# Fitting a nanobody to the helical face of CdiI

A surface that mixes oily and charged side chains poses a chemical problem: a binder must cover the hydrophobic groups without stripping water from charges it cannot pair. The site considered here, on the ribonuclease toxin immunity protein CdiI from Pseudomonadota, has this character. Its helices display phenylalanines and aliphatic residues among acidic and basic ones.

Target sequence: MDFPIVLEENLFPMQAFFNAMPARSLISVLTAFCGGVGAGFNDAVCEFPDELNEGETQFEGVRFYIFDEELTVASSEFFDVLSKVCFIYIERYPDMSEEVGDLLEKLAVRLRERDSSHPH

Starting binder, a 122-residue nanobody: QVQLQESGGGLVQPGGSLTLSCAASGYTSSIRFMGWFRQAPGKENEGVAAILLKSGYPTYADSVKGRFTISRDNAKDTVYLRMNSLKPEDTAIYYCASGGIAYLSPRSAEYWGQGTQVTVSS

Structure prediction before any mutation:
Amino acid sequence: MDFPIVLEENLFPMQAFFNAMPARSLISVLTAFCGGVGAGFNDAVCEFPDELNEGETQFEGVRFYIFDEELTVASSEFFDVLSKVCFIYIERYPDMSEEVGDLLEKLAVRLRERDSSHPH
Amino acid sequence: QVQLQESGGGLVQPGGSLTLSCAASGYTSSIRFMGWFRQAPGKENEGVAAILLKSGYPTYADSVKGRFTISRDNAKDTVYLRMNSLKPEDTAIYYCASGGIAYLSPRSAEYWGQGTQVTVSS
Repeated sequence: MDFPIVLEENLFPMQAFFNAMPARSLISVLTAFCGGVGAGFNDAVCEFPDELNEGETQFEGVRFYIFDEELTVASSEFFDVLSKVCFIYIERYPDMSEEVGDLLEKLAVRLRERDSSHPH
Repeated sequence: QVQLQESGGGLVQPGGSLTLSCAASGYTSSIRFMGWFRQAPGKENEGVAAILLKSGYPTYADSVKGRFTISRDNAKDTVYLRMNSLKPEDTAIYYCASGGIAYLSPRSAEYWGQGTQVTVSS
């Protein structure tokens, strides 16, 4: 595992997603996240509300699935865990630190704007 | 090169409040976050809170969520840590820090202030 993070047991679907993500996918995944687009690796899936079709049940934050387990986390908890994953990445690939930092800041702007919107 | 100057530490009773300030100067275009780390006697340095300067997006350690609030001024070169409901366990030297990734690990910090003492004692 490129990102062997350990989270509280109630956060397992999010842990499973990042544990399954290969390091080579980090930049493309961050780029997708900045556009409100999730990702999937095997049975682990990350989904944003922006991807819901008309008629689907709305949610706030970020949603994760692993098999039949589902978790929706607040944007802040998602961003904290993502920042940890990114820090592990740049420790191994320090030349990428500027690009990763730029993507995280772009994502933070998007998440802050979304959180400032009215609920529902 | 970035210089960080803390202020606002002091002695306070349990349940009390303090606000810490940190001013950044020098070549600040190279930093993306400012934040606070603390070290109590006999303990490891731990992250408390950080804020991304451009977006204002905050991060908090679990031990301070709901009690501490990090914010920045409009010029984005000064950050504040408002500490409410202070406990004896919050007693530490508080260090301002800055860098490129706002993850609450001392290894993420590139620049450090000299520290300011916060003492919570009855």

None of these binders has been made or tested, so all structures and binding effects are predictions. Numbering runs sequentially along each chain and follows no antibody scheme. Each trial alters the running best, initially the starting binder.

## CDR3 and CDR2 against the helices

Q: Suppose Tyr103Asn is introduced into the binder. What happens to its binding?

A: It likely weakens greatly, and the change is dropped. Tyr103 in CDR3 rests against the target's Ser83, Lys84 and Phe87. The asparagine variant has no reliable pose, but a short amide plausibly cannot cover the surface that an aromatic ring does.

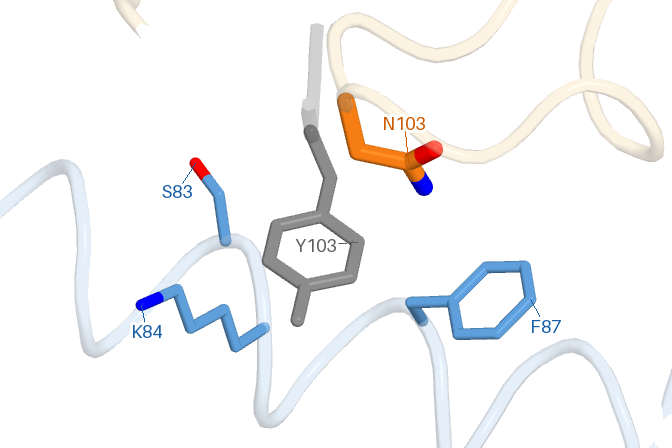
Tyr103Asn beside target Ser83, Lys84 and Phe87, with the old side chain gray, the new one orange and target residues blue. These views use one predicted model apiece and draw its polar contacts as dashes; a bond that most other predictions lack is treated as absent in the text.

Q: How does Ser55Asp affect the binder's recognition of the target?

A: Predicted recognition suffers badly, so serine stays. Ser55 in CDR2 sits against target Ala108 and Val109, and its backbone hydrogen-bonds to target Arg112. The variant cannot be placed with confidence, though a carboxylate may be costly so near hydrophobic groups and the target's Glu105.

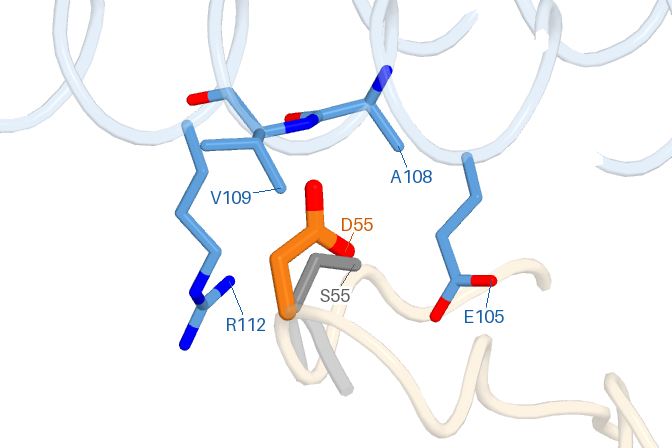
Ser55Asp laid onto the earlier design's pose, with target Glu105, Ala108, Val109 and Arg112.

## CDR1 and CDR3

Q: Following Thr28Ser, how does the binder compare with the running best?

A: It is predicted to bind better, and Ser28 is carried forward. Neither residue at this CDR1 position keeps a steady hold on the target. Elsewhere, binder Ile101 gains contact with target Val100, so removing a methyl group may act indirectly, through how the loops settle.

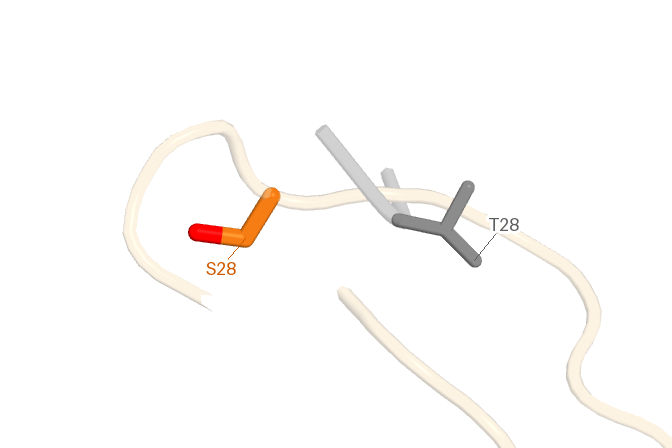
Thr28Ser, with the old binder laid onto the new pose and no target residue close enough to draw.

Q: Does the Ser108Met variant gain or lose affinity?

A: It loses a great deal of predicted affinity and is set aside. The binder's Ser108 lies against target Phe87. No dependable pose emerges with methionine. Although that side chain often suits aromatic neighbours, it may be too long for this space.

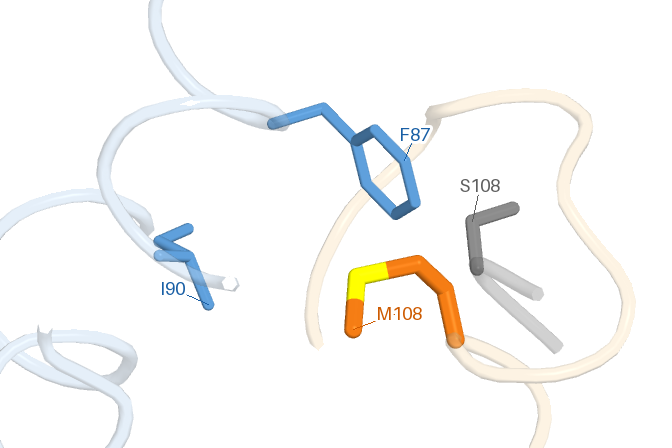
Ser108Met with target Phe87 and Ile90.

Q: What happens to binding with Arg32His?

A: Modelled binding improves, and His32 joins the running best. The binder's Arg32 forms salt bridges with target Glu98, Asp102 and Glu105 and touches Gly101. Histidine instead nestles against Glu98 and Gly101 and hydrogen-bonds to Asp102. Binder Leu53 also gains a backbone hydrogen bond to target Glu105, while binder Tyr57 loses contact with target Ser76. The shorter side chain may free Glu105 to pair with CDR2, outweighing the lost salt bridges.

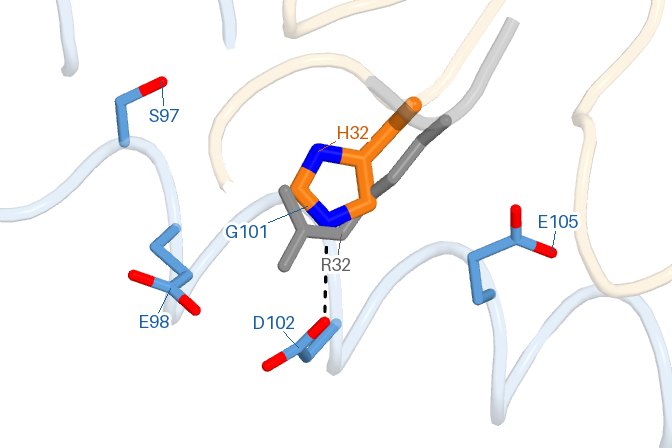
Arg32His with target Ser97, Glu98, Gly101, Asp102 and Glu105.

Q: Suppose the binder takes on Met34Thr. How does its binding respond?

A: It likely improves, and Thr34 is kept. Neither side chain makes a lasting contact with the target, so the contacts do not explain the gain.

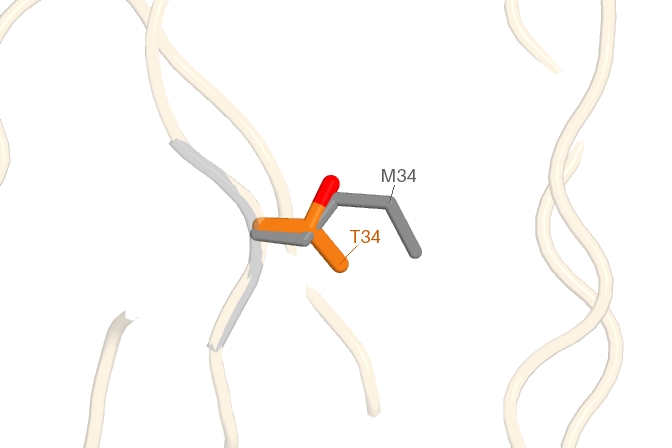
Met34Thr, with no target residue near enough to be shown.

Q: What effect does Ala102Pro have on recognition of the target?

A: Recognition is predicted to improve, and Pro102 is retained. The binder's Ala102 only grazes target Ser83, while proline lightly brushes target Phe79, Ser83 and Leu104. With contacts this faint, the benefit may come from proline's ring holding CDR3 in a suitable shape.

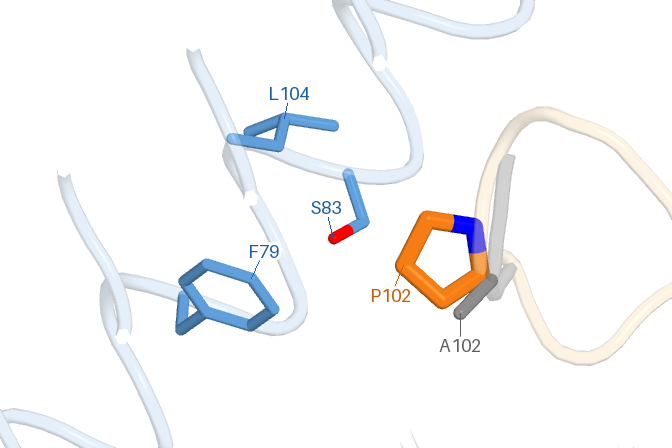
Ala102Pro with target Phe79, Ser83 and Leu104.

Q: After Glu110Lys, how does binding compare with that of the running best?

A: Computed binding is comparable, and Glu110 stays. This CDR3 glutamate has no persistent partner on the target, and lysine only just reaches target Ser97. The position seems too peripheral for even a charge reversal to matter much.

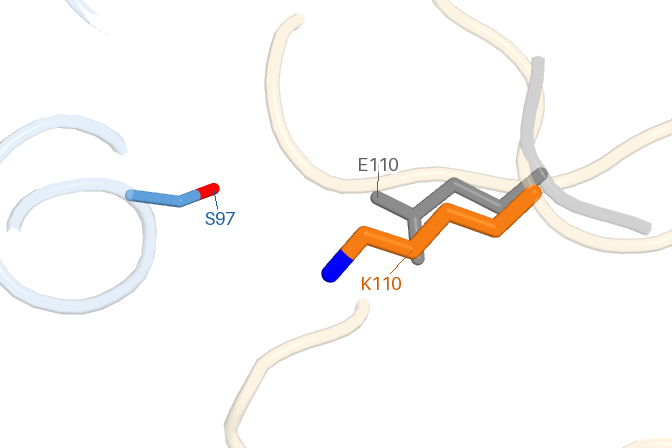
Glu110Lys with target Ser97.

## CDR2 and CDR1 along the target's C-terminal helix

Q: Is affinity gained or lost with Tyr57Ile?

A: Predicted affinity falls, so tyrosine remains. Binder Tyr57 lies across target Phe79 and Ala108, whereas isoleucine meets Ala108, Val109 and Arg112. Binder Pro102 gains packing against target Leu104, but CDR2 loses Leu52's contact with target Phe79, along with the backbone hydrogen bonds from Leu53 to target Glu105 and from Gly56 to target Arg112. The aromatic ring may help seat the whole loop.

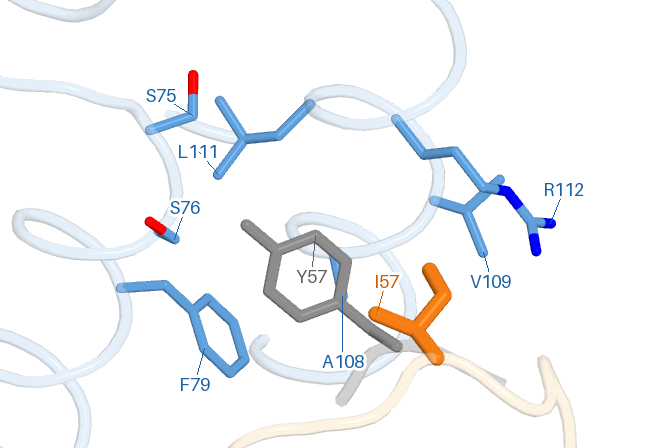
Tyr57Ile with target residues including Phe79, Ala108, Val109 and Arg112.

Q: What happens if Ser55Asp is made in the present running best?

A: Modelled binding gets much weaker, and the change is discarded. Binder Ser55 now hydrogen-bonds to target Glu105 through both side chain and backbone, and to target Arg112 through its backbone. Aspartate trades these bonds for a salt bridge with Arg112 and packing against it and target Val109.

Binder His32 gains contact with Glu105, but binder Leu53 loses its bond to that residue, and the salt bridge from framework Lys65 to target Asp80 disappears. Replacing a hydrogen-bond donor with a negative charge beside Glu105 probably costs more than the new salt bridge repays.

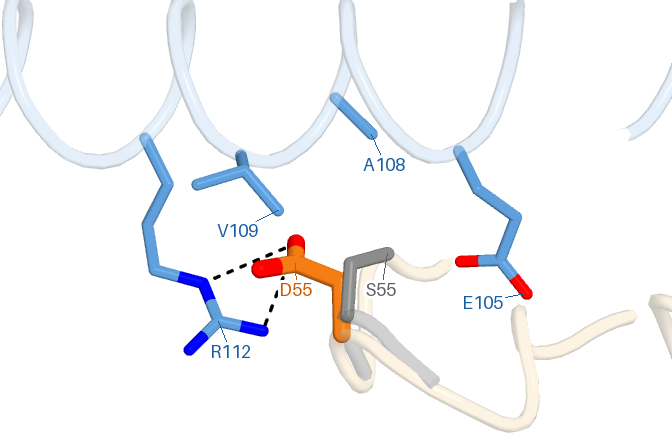
Ser55Asp with target Glu105, Ala108, Val109 and Arg112.

Q: Suppose His32Leu is introduced. What becomes of binding?

A: It probably weakens sharply, and histidine is kept. Binder His32 touches target Glu98 and Gly101 and hydrogen-bonds to both the side chain and backbone of target Asp102. Leucine retains only the Gly101 contact. Taken with the arginine comparison, this suggests that the acidic patch suits a compact residue able to donate hydrogen bonds.

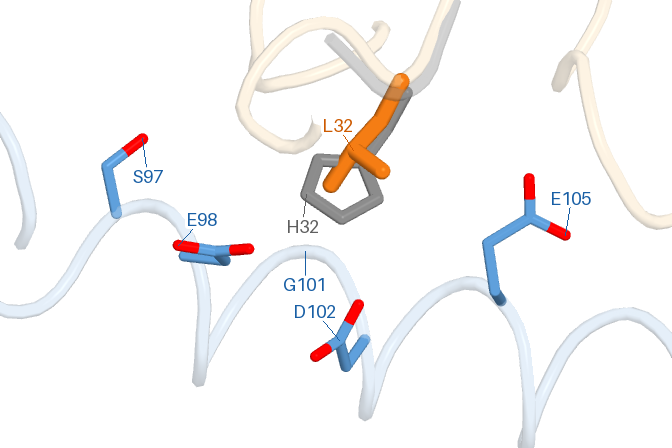
His32Leu with target Ser97, Glu98, Gly101, Asp102 and Glu105.

Q: How well does the binder recognise the target after Lys54Trp?

A: Predicted recognition suffers severely, so lysine stays. Binder Lys54 leans on target Glu105 and bonds to it through the backbone. The tryptophan variant's pose is uncertain. Its bulk may disturb the loop, and losing a positive charge near acidic residues may add to the cost.

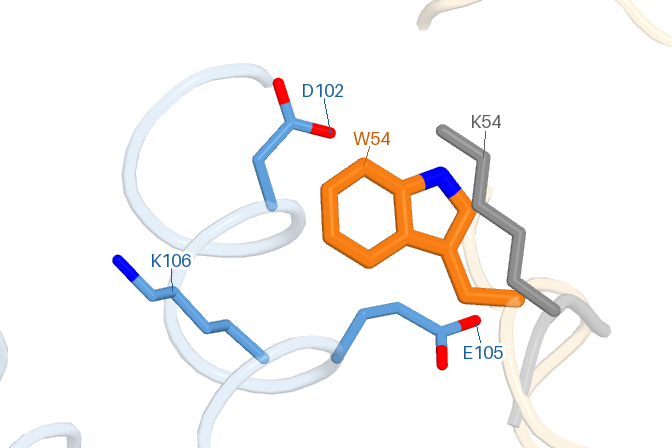
Lys54Trp laid onto the earlier design's pose, with target Asp102, Glu105 and Lys106.

Q: Following Ser55Tyr, how does the binder fare against the running best?

A: It is expected to bind far worse and is not carried forward. Tyrosine keeps the backbone bond to target Arg112 and contacts target Val109, but serine's hydrogen bonds to target Glu105 vanish. Binder Leu53 also loses its bond to Glu105, although binder His32 comes to touch that residue. Aspartate and tyrosine disrupt the same network, which suggests a need for a small hydrogen-bond donor here.

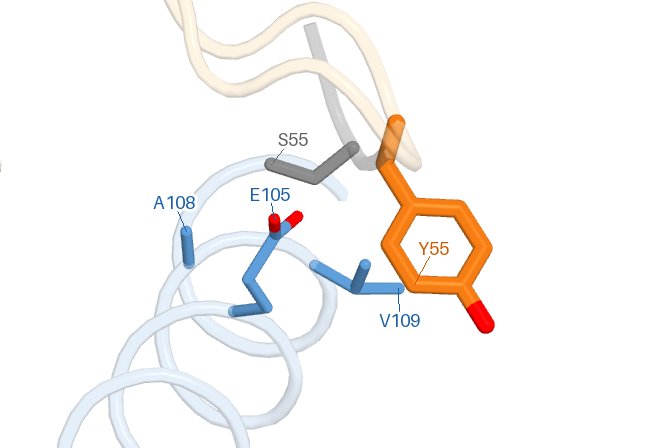
Ser55Tyr with target Glu105, Ala108 and Val109.

Q: Does Ser30Asn raise or lower affinity?

A: Neither: predicted affinity is about the same, and Ser30 remains. This CDR1 serine skims target Glu98, and asparagine skims both Ser97 and Glu98. Such glancing contacts apparently contribute little.

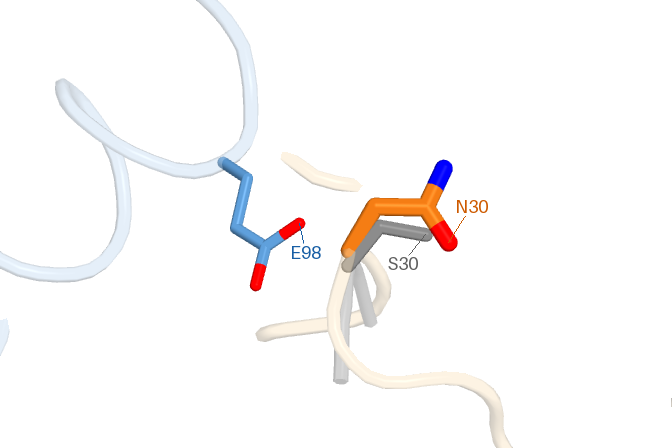
Ser30Asn with target Glu98.

Q: What does Leu52Tyr do to binding?

A: Computed binding becomes much weaker, so leucine stays. Both side chains sit against target Phe79 and Glu105, and the differences appear elsewhere. Binder Thr59 gains a hydrogen bond to target Asp80, but binder Lys65 loses its salt bridge there, and binder Ile101 loses contact with target Cys86 and Val100. The larger ring may shift the nanobody enough to loosen CDR3.

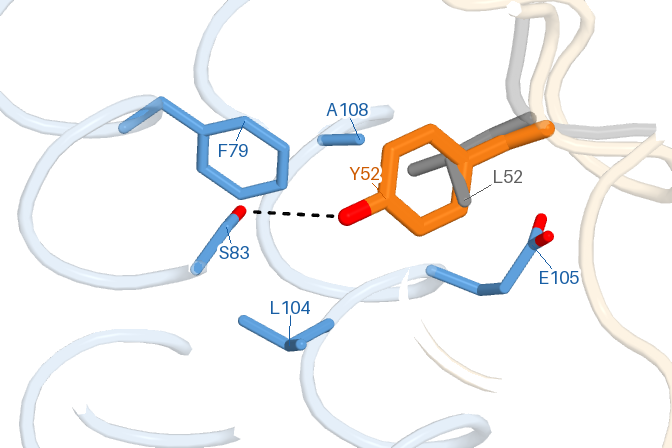
Leu52Tyr with target Phe79, Ser83, Leu104, Glu105 and Ala108.

## The whole interface

The overall best design carries Thr28Ser, Arg32His, Met34Thr and Ala102Pro. It is predicted to bind far better than the starting binder, and its interface is modelled with confidence.

Final sequence: QVQLQESGGGLVQPGGSLTLSCAASGYSSSIHFTGWFRQAPGKENEGVAAILLKSGYPTYADSVKGRFTISRDNAKDTVYLRMNSLKPEDTAIYYCASGGIPYLSPRSAEYWGQGTQVTVSS

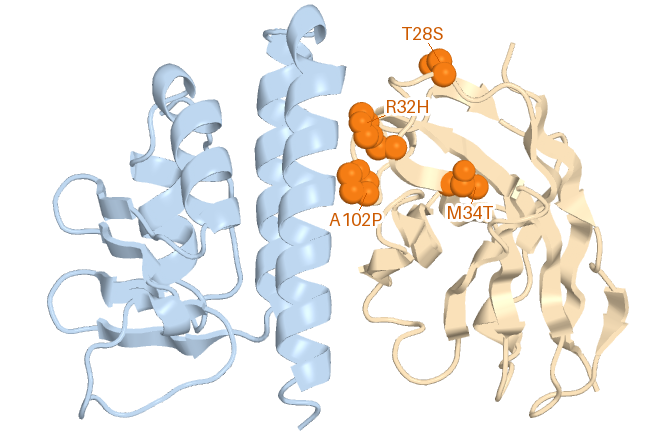
The final complex, with the target pale blue, the binder pale orange and the side chains that differ from the start as orange spheres.

Along the target's acidic stretch, the predictions favor compact hydrogen-bonding groups. Binder His32 pairs with target Asp102, while the backbone of binder residues 53 to 55 and the Ser55 hydroxyl converge on target Glu105. The backbones of binder Ser55 and Gly56 hold target Arg112.

On the hydrophobic surface, they favor side chains of closely matched size. Binder Leu52 and aromatic Tyr57 cover target Phe79, while the binder's aliphatic Ile101, aromatic Tyr103 and small Ser108 surround target Phe87. Salt bridges from binder Lys65 to target Asp80 and from binder Arg107 to target Glu91 flank this packing, though no trial changes those residues or Ile101. With little or no direct contact, the binder's Ser28, Thr34 and Pro102 are also preferred.

In the binder, the predictions argue against added bulk at 52, 54, 55 and 108, negative charge at 55, a purely hydrophobic residue at 32, and loss of the aromatic ring at 57 or 103.